Student: How does an antibody grip a mostly helical surface where small polar side chains, especially threonines, lie among aromatic rings and scattered charges? That is the problem posed by this site on a transcription regulator PadR N-terminal domain-containing protein from Bacilli.

The target sequence is: MTQKLTEMLKGVLEGLVLEIISHQETYGYEITKSLNTLGFTEVVEGTVYTILLRLEKDQLVTITKKPSEKGPMRKFYRLNAAGQTALTDFWTRWTFLTTQMTTIKQQLEATDHD

The starting antibody Fv is: VH: QVQLQESGPGLVKPSETLSLTCTVSGFSVRRAYLHWVRQAPGKGLEWLGVIYRQGITKYNTPFTSRLTISVDTSKNQFSLKLSSVTAADTAVYYCAREVGLVLQHWGQGTLVTVSS VL: EIVLTQSPDFQSVTPKEKVTITCRASQSIFNILHWYQQKPDQSPKLLIKHAIQLESGIPSRFSGSGSGTDFTLTINSLEAEDAATYYCQQSAKLPYTFGQGTKLEIK

The predicted pose of the binder on its target:
Amino acid sequence: MTQKLTEMLKGVLEGLVLEIISHQETYGYEITKSLNTLGFTEVVEGTVYTILLRLEKDQLVTITKKPSEKGPMRKFYRLNAAGQTALTDFWTRWTFLTTQMTTIKQQLEATDHD
Amino acid sequence: QVQLQESGPGLVKPSETLSLTCTVSGFSVRRAYLHWVRQAPGKGLEWLGVIYRQGITKYNTPFTSRLTISVDTSKNQFSLKLSSVTAADTAVYYCAREVGLVLQHWGQGTLVTVSS
Amino acid sequence: EIVLTQSPDFQSVTPKEKVTITCRASQSIFNILHWYQQKPDQSPKLLIKHAIQLESGIPSRFSGSGSGTDFTLTINSLEAEDAATYYCQQSAKLPYTFGQGTKLEIK
């Protein structure tokens, strides 16, 4: 993935991290792997950790330290109620944005046929 | 094929607890956003509450003290309990699954009558 | 809480005519507004999602428009089977809310 795609994603990456956390309690390495597997191959752990720090600061997640499958103690993240609200708000805004982008493209093309 | 089906007693006495189960197929309750909605006879639709992944619940304000929504992942079911019922709680109760901010799939509904 | 106000409450309509039902939200809900059809003794049936998107299997005579606070459901050529109660519903913000309903009858 090019740096240009990553720049387009700056406004959405927090929402994607929230979505991944909503499925199952998880930690930074696994979140990064999930994003990479889903096609966001230039997203690195450092970027994900910066997002996780913001989520913690904003009190959108609950953190538990416990062993991972790889052995060492890690911070595990799950959504709390505020985090679920933030995730829903994200998808509300994303749904509006994507619908409007499609609508604008179609309407401008239709006007050109006049 | 996604299906939802409500079940429970059709008659509940005042002051008792209304208890309903929604049995689902075609998806896992563990990953789903699951809602209860009701409709009093001759009236409109009223949203009661939702359960999200990992057990997070949100209830409509009038019901916050009386409503409990829970999930049983081993049976692929989720349930509603509404305590201290009155005749005003007589309604058809629907379970529904949210997909993409839409109440996409609905059960058939079950009538619960609150009467002495 | 976001209040959805439908208009009209009731309408008697001749087959093949155009029907318009409006839904007004008490604050902006962007396009997160859905339309349902409900026939007697049935569960609600999804018609339109996100203001304008026709659900698979729904006849093309149904369409939706609007954004923000003002939304419209249109039935371009009413069929007898369209006699039902219609509800708008928003999911932009909890609690989810429904309009009061619009009952359509055939003359």

Tutor: It has to cover nonpolar surface while giving buried polar groups partners to replace water. Every structure and change in binding we discuss is a computed prediction, with no measurement behind it. H: and L: mark the binder's heavy and light chains, target residues have no prefix, and numbering runs sequentially along each chain.

Student: What does H:Q54N, in CDR-H2, do?

Tutor: This candidate is predicted to bind far worse than the start. H:Q54 rests against R78, and asparagine offers the same amide on a shorter arm. Reach may matter, but the candidate has no reliable modelled placement to confirm that.

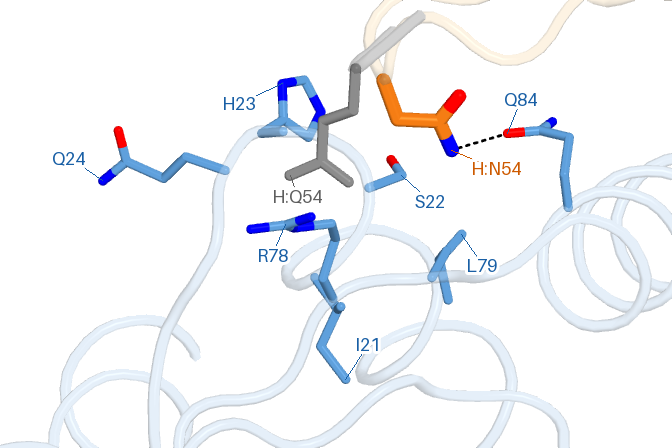
H:Q54N is shown near Q24, R78 and Q84, with the old side chain gray, the new one orange and target residues blue. Only one of the repeated predictions is pictured each time, with dashes for its possible hydrogen bonds; a bond that most other predictions lack is treated as absent in the text.

Student: What about H:Q54P with L:S91M, in CDR-L3?

Tutor: The pair is also predicted to bind far worse. Originally H:Q54 meets R78 and L:S91 grazes T92, but the new contacts are uncertain. Proline could restrict the loop's backbone, or methionine could crowd its neighbours.

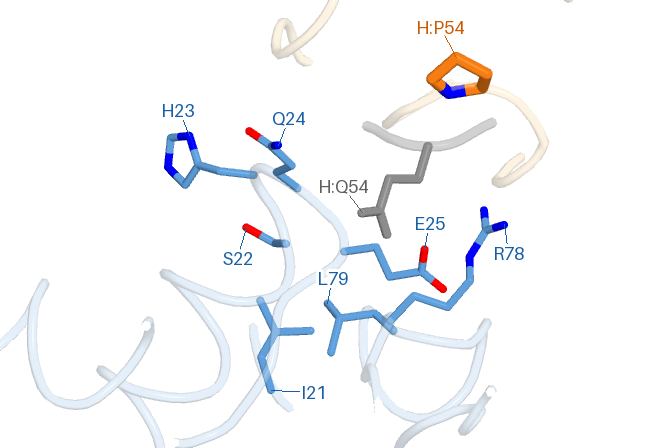
H:Q54P is laid onto the earlier design's pose near Q24, E25 and R78.

Student: And L:S91N with L:A92S?

Tutor: That candidate is predicted to bind better and becomes the current lead. Both old residues only brush T92. Now L:N91 makes no lasting target contact, while L:S92 lightly touches T88 and T92. Added polarity may suit these threonines, though such faint contacts do not explain the gain.

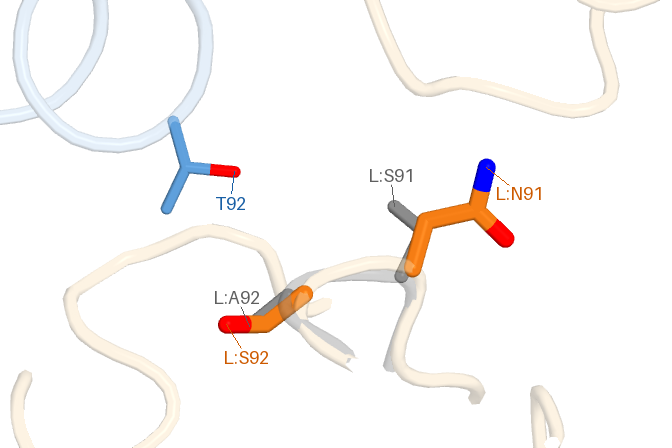
L:A92S and L:S91N are shown with T92.

Student: How does H:Y52Q with L:I52V compare?

Tutor: It is predicted to bind far worse than the current lead. There, H:Y52 in CDR-H2 lies against Q84, and L:I52 in CDR-L2 against T99. Both replacements are smaller and may cover less surface, but no dependable complex emerges to show it.

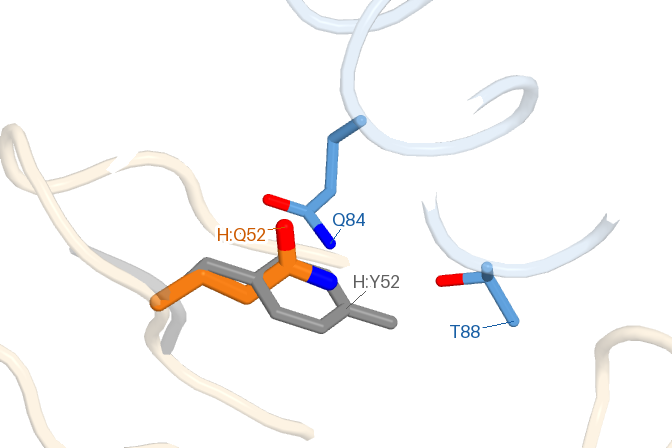
H:Y52Q is overlaid on the earlier design's pose beside Q84 and T88.

Student: What happens with H:K58M, in CDR-H2?

Tutor: This single substitution is predicted to bind better, so it joins the current lead. Lysine only skims A81 and T85, whereas methionine settles against A81 and Q84. A flexible, uncharged side chain plausibly suits the alanine methyl and the carbon portion of the glutamine, with no charge to strip of water.

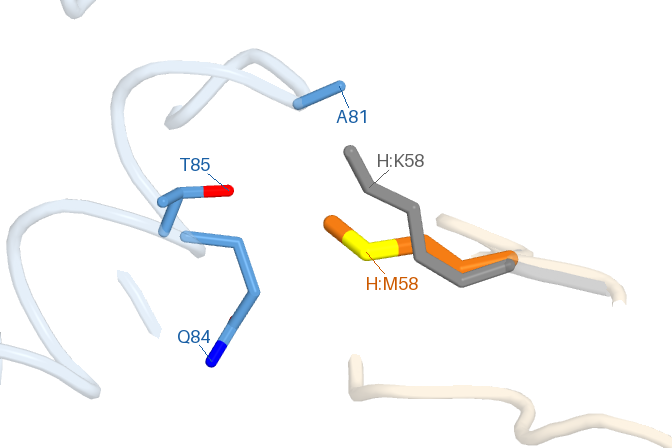
H:K58M is shown beside A81, Q84 and T85.

Student: Suppose H:Y33F, in CDR-H1, comes with H:L101D, in CDR-H3.

Tutor: Predicted binding is far worse. In the current lead, H:Y33 hydrogen bonds to Q84, and H:L101 sits against W91 and T92. Phenylalanine lacks the hydroxyl, and aspartate would bring a charge to a tryptophan ring. Either could hurt, and the candidate cannot be placed with confidence.

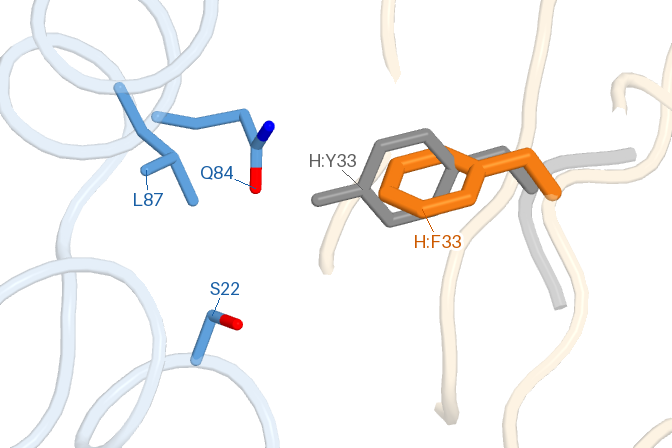
H:Y33F is laid onto the earlier design's pose near S22, Q84 and L87.

Student: What of H:R53N, in CDR-H2, with H:L101M?

Tutor: These are predicted to bind far worse. H:R53 forms a salt bridge with E19 and lies along S22 and H23, hydrogen bonding to both. Asparagine manages just a hydrogen bond to the S22 backbone, and H:I56 loses touch with Q84. Methionine keeps the contacts with W91 and T92, so losing the long, positive arginine is the likelier cause.

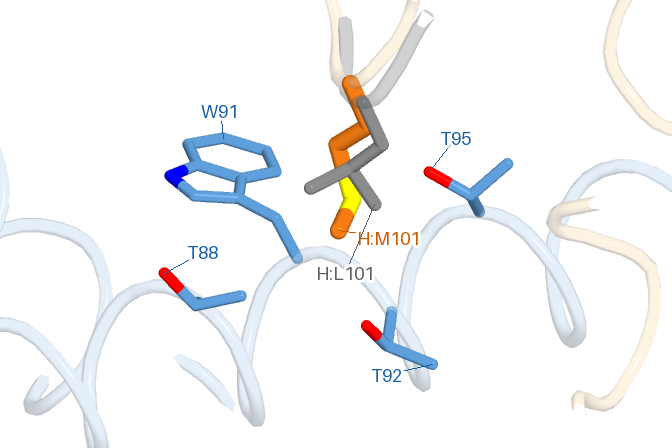
H:L101M is shown among T88, W91, T92 and T95.

Student: How does H:Q54N fare alongside L:F30Y, in CDR-L1?

Tutor: The combination is predicted to bind worse. H:Q54, which leans on Q24 in the current lead, gives way to an asparagine that hydrogen bonds to Q84. Meanwhile H:R53 loses its hydrogen bond to H23, and H:I56 leaves L79 and Q84. Either ring at L:30 covers T92 and F96, which suggests the cost lies in the disturbed heavy-chain loop.

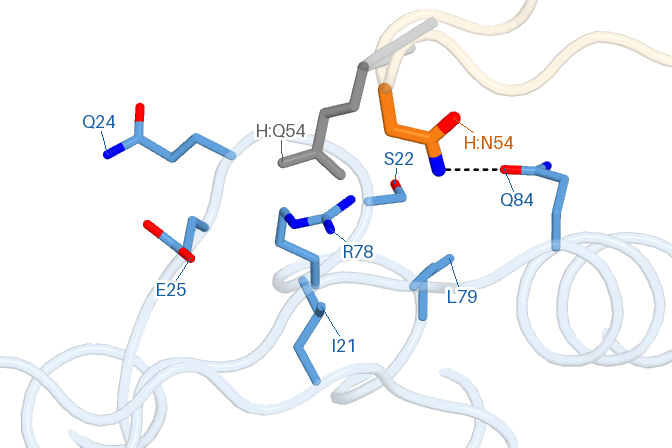
H:Q54N is shown with Q24, R78, L79 and Q84.

Student: And H:R30L with H:R31N, both in CDR-H1?

Tutor: Predicted binding is about the same, and the current lead stays. Neither residue at H:30 holds onto the target. The hydrogen bond from H:R31 to H23 disappears, as do H:R53's packing against S22 and its hydrogen bond to H23. Those contacts seem dispensable here, unless something offsets their loss.

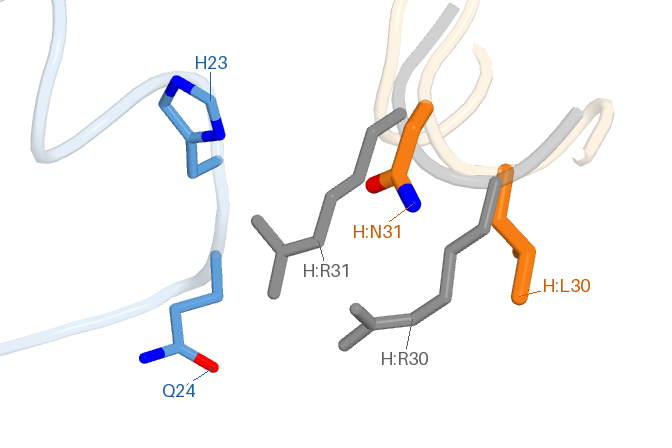
H:R31N and H:R30L are shown with H23 and Q24.

Student: What does H:Y52S do alone?

Tutor: It is predicted to bind far worse. Serine hardly reaches Q84, where the tyrosine lay. H:I56 also loses Q84, and H:R53 its hydrogen bond to H23. H:Y33 gains packing against Q84, and H:Q54 reaches S22 and hydrogen bonds to the I21 backbone, but these do not compensate. The large ring probably both covers Q84 and organises its neighbours.

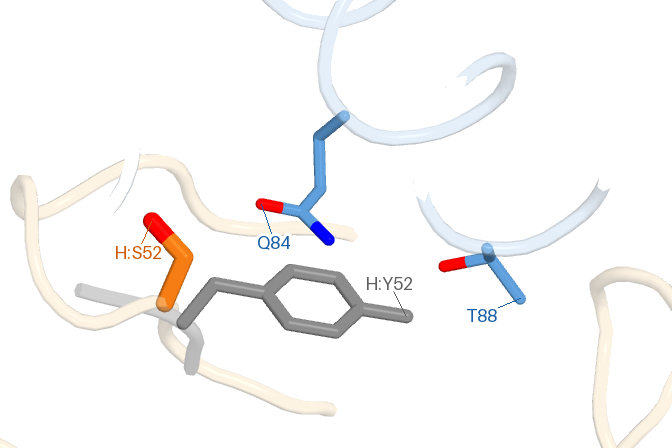
H:Y52S is shown beside Q84 and T88.

Student: How about L:F30I with L:S92H?

Tutor: This candidate is predicted to bind worse. Phenylalanine spans T92 and F96, while isoleucine reaches only F96. L:N31 also loses its hydrogen bond to T99, and L:I32 its contact with T95. Histidine grazes T92 much as serine does, so the missing ring at L:30 is the stronger suspect.

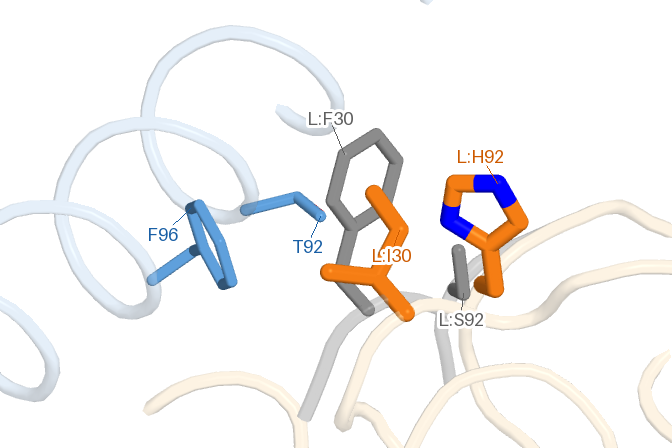
L:F30I and L:S92H are shown with T92 and F96.

Student: What comes of H:R31E with L:H50F, in CDR-L2?

Tutor: The pair is predicted to bind about as well as the current lead and is not kept. Glutamate hydrogen bonds to H23 as arginine does, perhaps because histidine can either donate or accept. Phenylalanine takes over from L:H50 against T95, one flat ring for another.

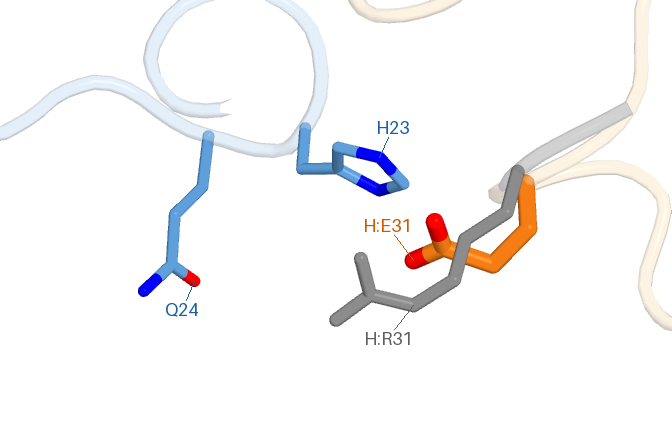
H:R31E is shown near H23 and Q24.

Student: And L:I52N with L:S92T?

Tutor: Little changes in predicted binding, so neither carries forward. Asparagine gives up isoleucine's contact with T99, while threonine, with its extra methyl, fits more closely against T92. The effects may cancel, or both may be small.

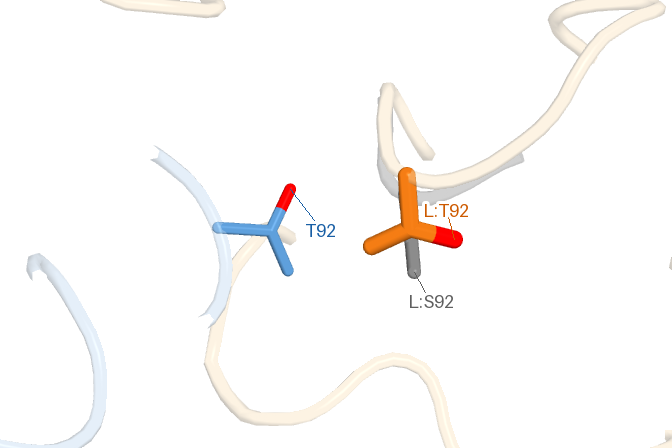
L:S92T is shown beside the target's T92.

Student: What if H:R53L is paired with H:I56M, also in CDR-H2?

Tutor: Then the design is predicted to bind far worse. Leucine still lies along S22 and H23, but the hydrogen bonds and the E19 salt bridge are gone. Methionine keeps isoleucine's contacts with N80 and A81 while losing L79 and Q84. H:Q54 gains contact with H23 and hydrogen bonds to the I21 and E25 backbones, apparently too little to compensate. Either substitution could be responsible.

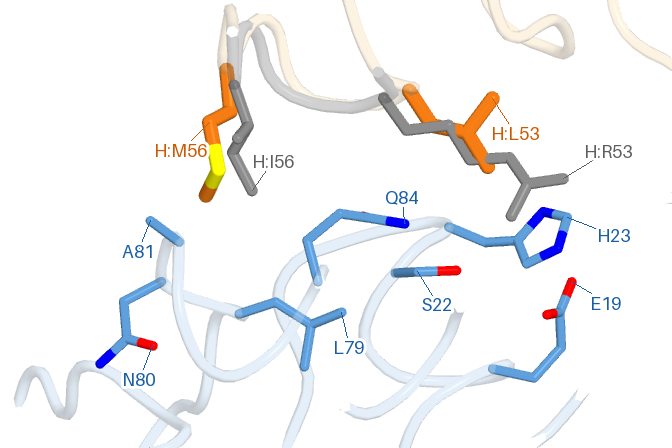
H:I56M and H:R53L are shown with E19, S22, H23, L79, N80, A81 and Q84.

Student: What about L:F30Y by itself?

Tutor: Predicted binding is essentially unchanged, and phenylalanine stays. Tyrosine covers T92 and F96 in the same way, so its hydroxyl seems to add little. This also points to H:Q54N as the liability when the two are combined.

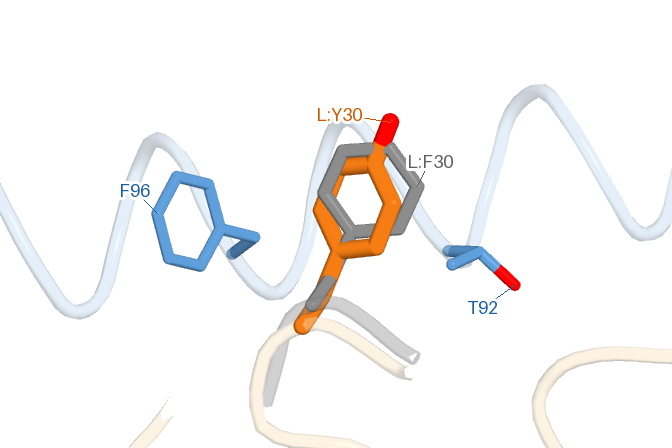
L:F30Y is shown with T92 and F96.

Student: How do L:S92F and L:L94T, both in CDR-L3, fare?

Tutor: They are predicted to bind on a par with the current lead, which stands. The new phenylalanine presses against T92, but L:F30 loses that contact, so one ring may simply displace another. Neither residue at L:94 engages the target steadily.

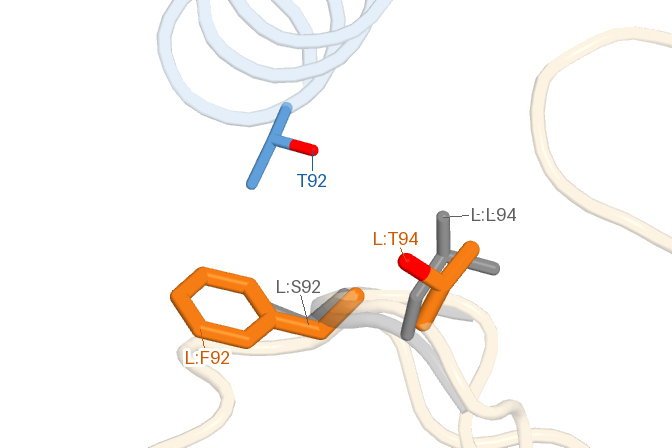
L:S92F and L:L94T are shown with T92.

Student: And H:G100N, in CDR-H3, with L:L94N?

Tutor: This candidate is predicted to bind better, and both substitutions enter the current lead. Neither position has a persistent target contact before or after, so contacts do not explain it. Replacing glycine might steady the loop, but that is conjecture, and neither substitution can be credited alone.

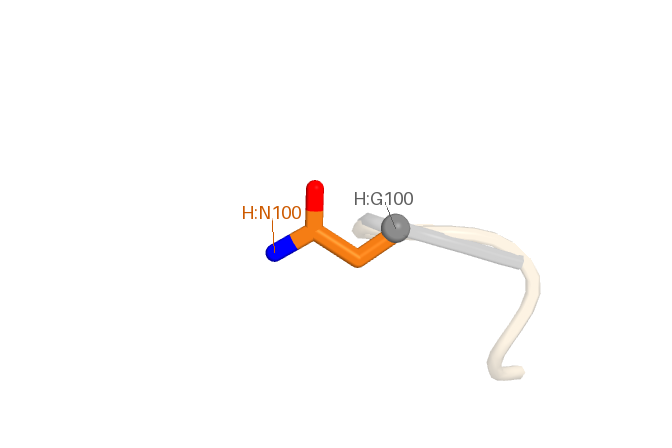
H:G100N is shown with no target residue close enough to draw.

Student: What does H:I56M do with L:N31E, in CDR-L1?

Tutor: That pairing is predicted to bind far worse. In the current lead, H:I56 nestles against L79, N80, A81 and Q84, while L:N31 touches F96 and hydrogen bonds to T99. The new arrangement is unresolved. Methionine may fit less snugly than branched isoleucine, or the longer, charged glutamate may spoil the hydrogen bond.

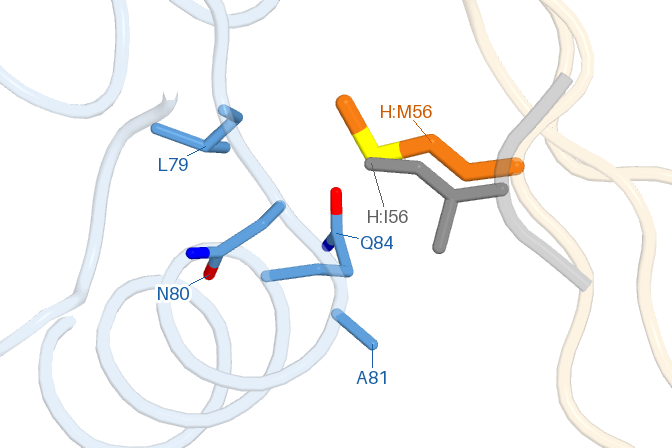
H:I56M is overlaid on the earlier design's pose near L79, N80, A81 and Q84.

Student: Which design comes out best overall?

Tutor: The one carrying H:K58M, H:G100N, L:S91N, L:A92S and L:L94N. It is predicted to bind far better than the start, with moderate confidence in its modelled interface.

Its sequence is: VH: QVQLQESGPGLVKPSETLSLTCTVSGFSVRRAYLHWVRQAPGKGLEWLGVIYRQGITMYNTPFTSRLTISVDTSKNQFSLKLSSVTAADTAVYYCAREVNLVLQHWGQGTLVTVSS VL: EIVLTQSPDFQSVTPKEKVTITCRASQSIFNILHWYQQKPDQSPKLLIKHAIQLESGIPSRFSGSGSGTDFTLTINSLEAEDAATYYCQQNSKNPYTFGQGTKLEIK

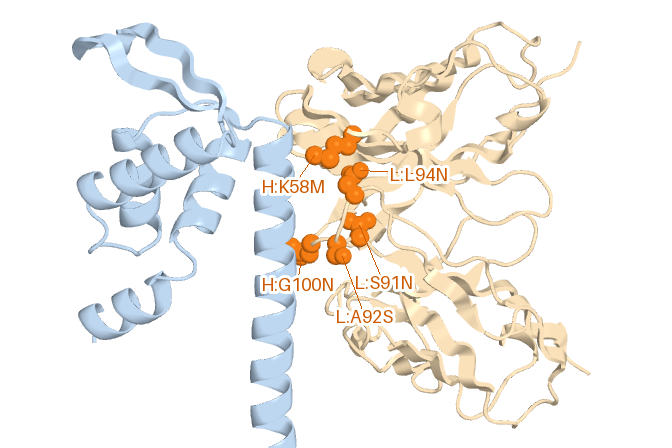
The whole final complex is shown with the target pale blue, the binder pale orange and side chains that differ from the start as orange spheres.

Student: So what does this target want from a binder?

Tutor: The predictions favor an interface centred on CDR-H2. That means arginine at H:53 for E19, S22 and H23, a large ring at H:52 against Q84, and glutamine at H:54 by Q24 and R78. Nonpolar H:I56 and H:M58 cover the patch around A81. Single substitutions support the choices at H:52, H:54 and H:58, while the others rest on pairs.

Around that core, the favored designs keep H:Y33 hydrogen bonded to Q84, a hydrophobic H:101 against W91, an aromatic L:30 across T92 and F96, and L:N31 hydrogen bonded to T99. They also include polar residues at H:100, L:91, L:92 and L:94, for reasons the contacts leave open. H:30, H:31, L:50, L:52 and L:92 appear more tolerant of change.

The predictions argue against shortening H:Q54, shrinking H:Y52 or removing the charge of H:R53. More tentatively, they disfavor proline at H:54, methionine at H:56, an acid at H:101 or L:31, and loss of the ring at L:30.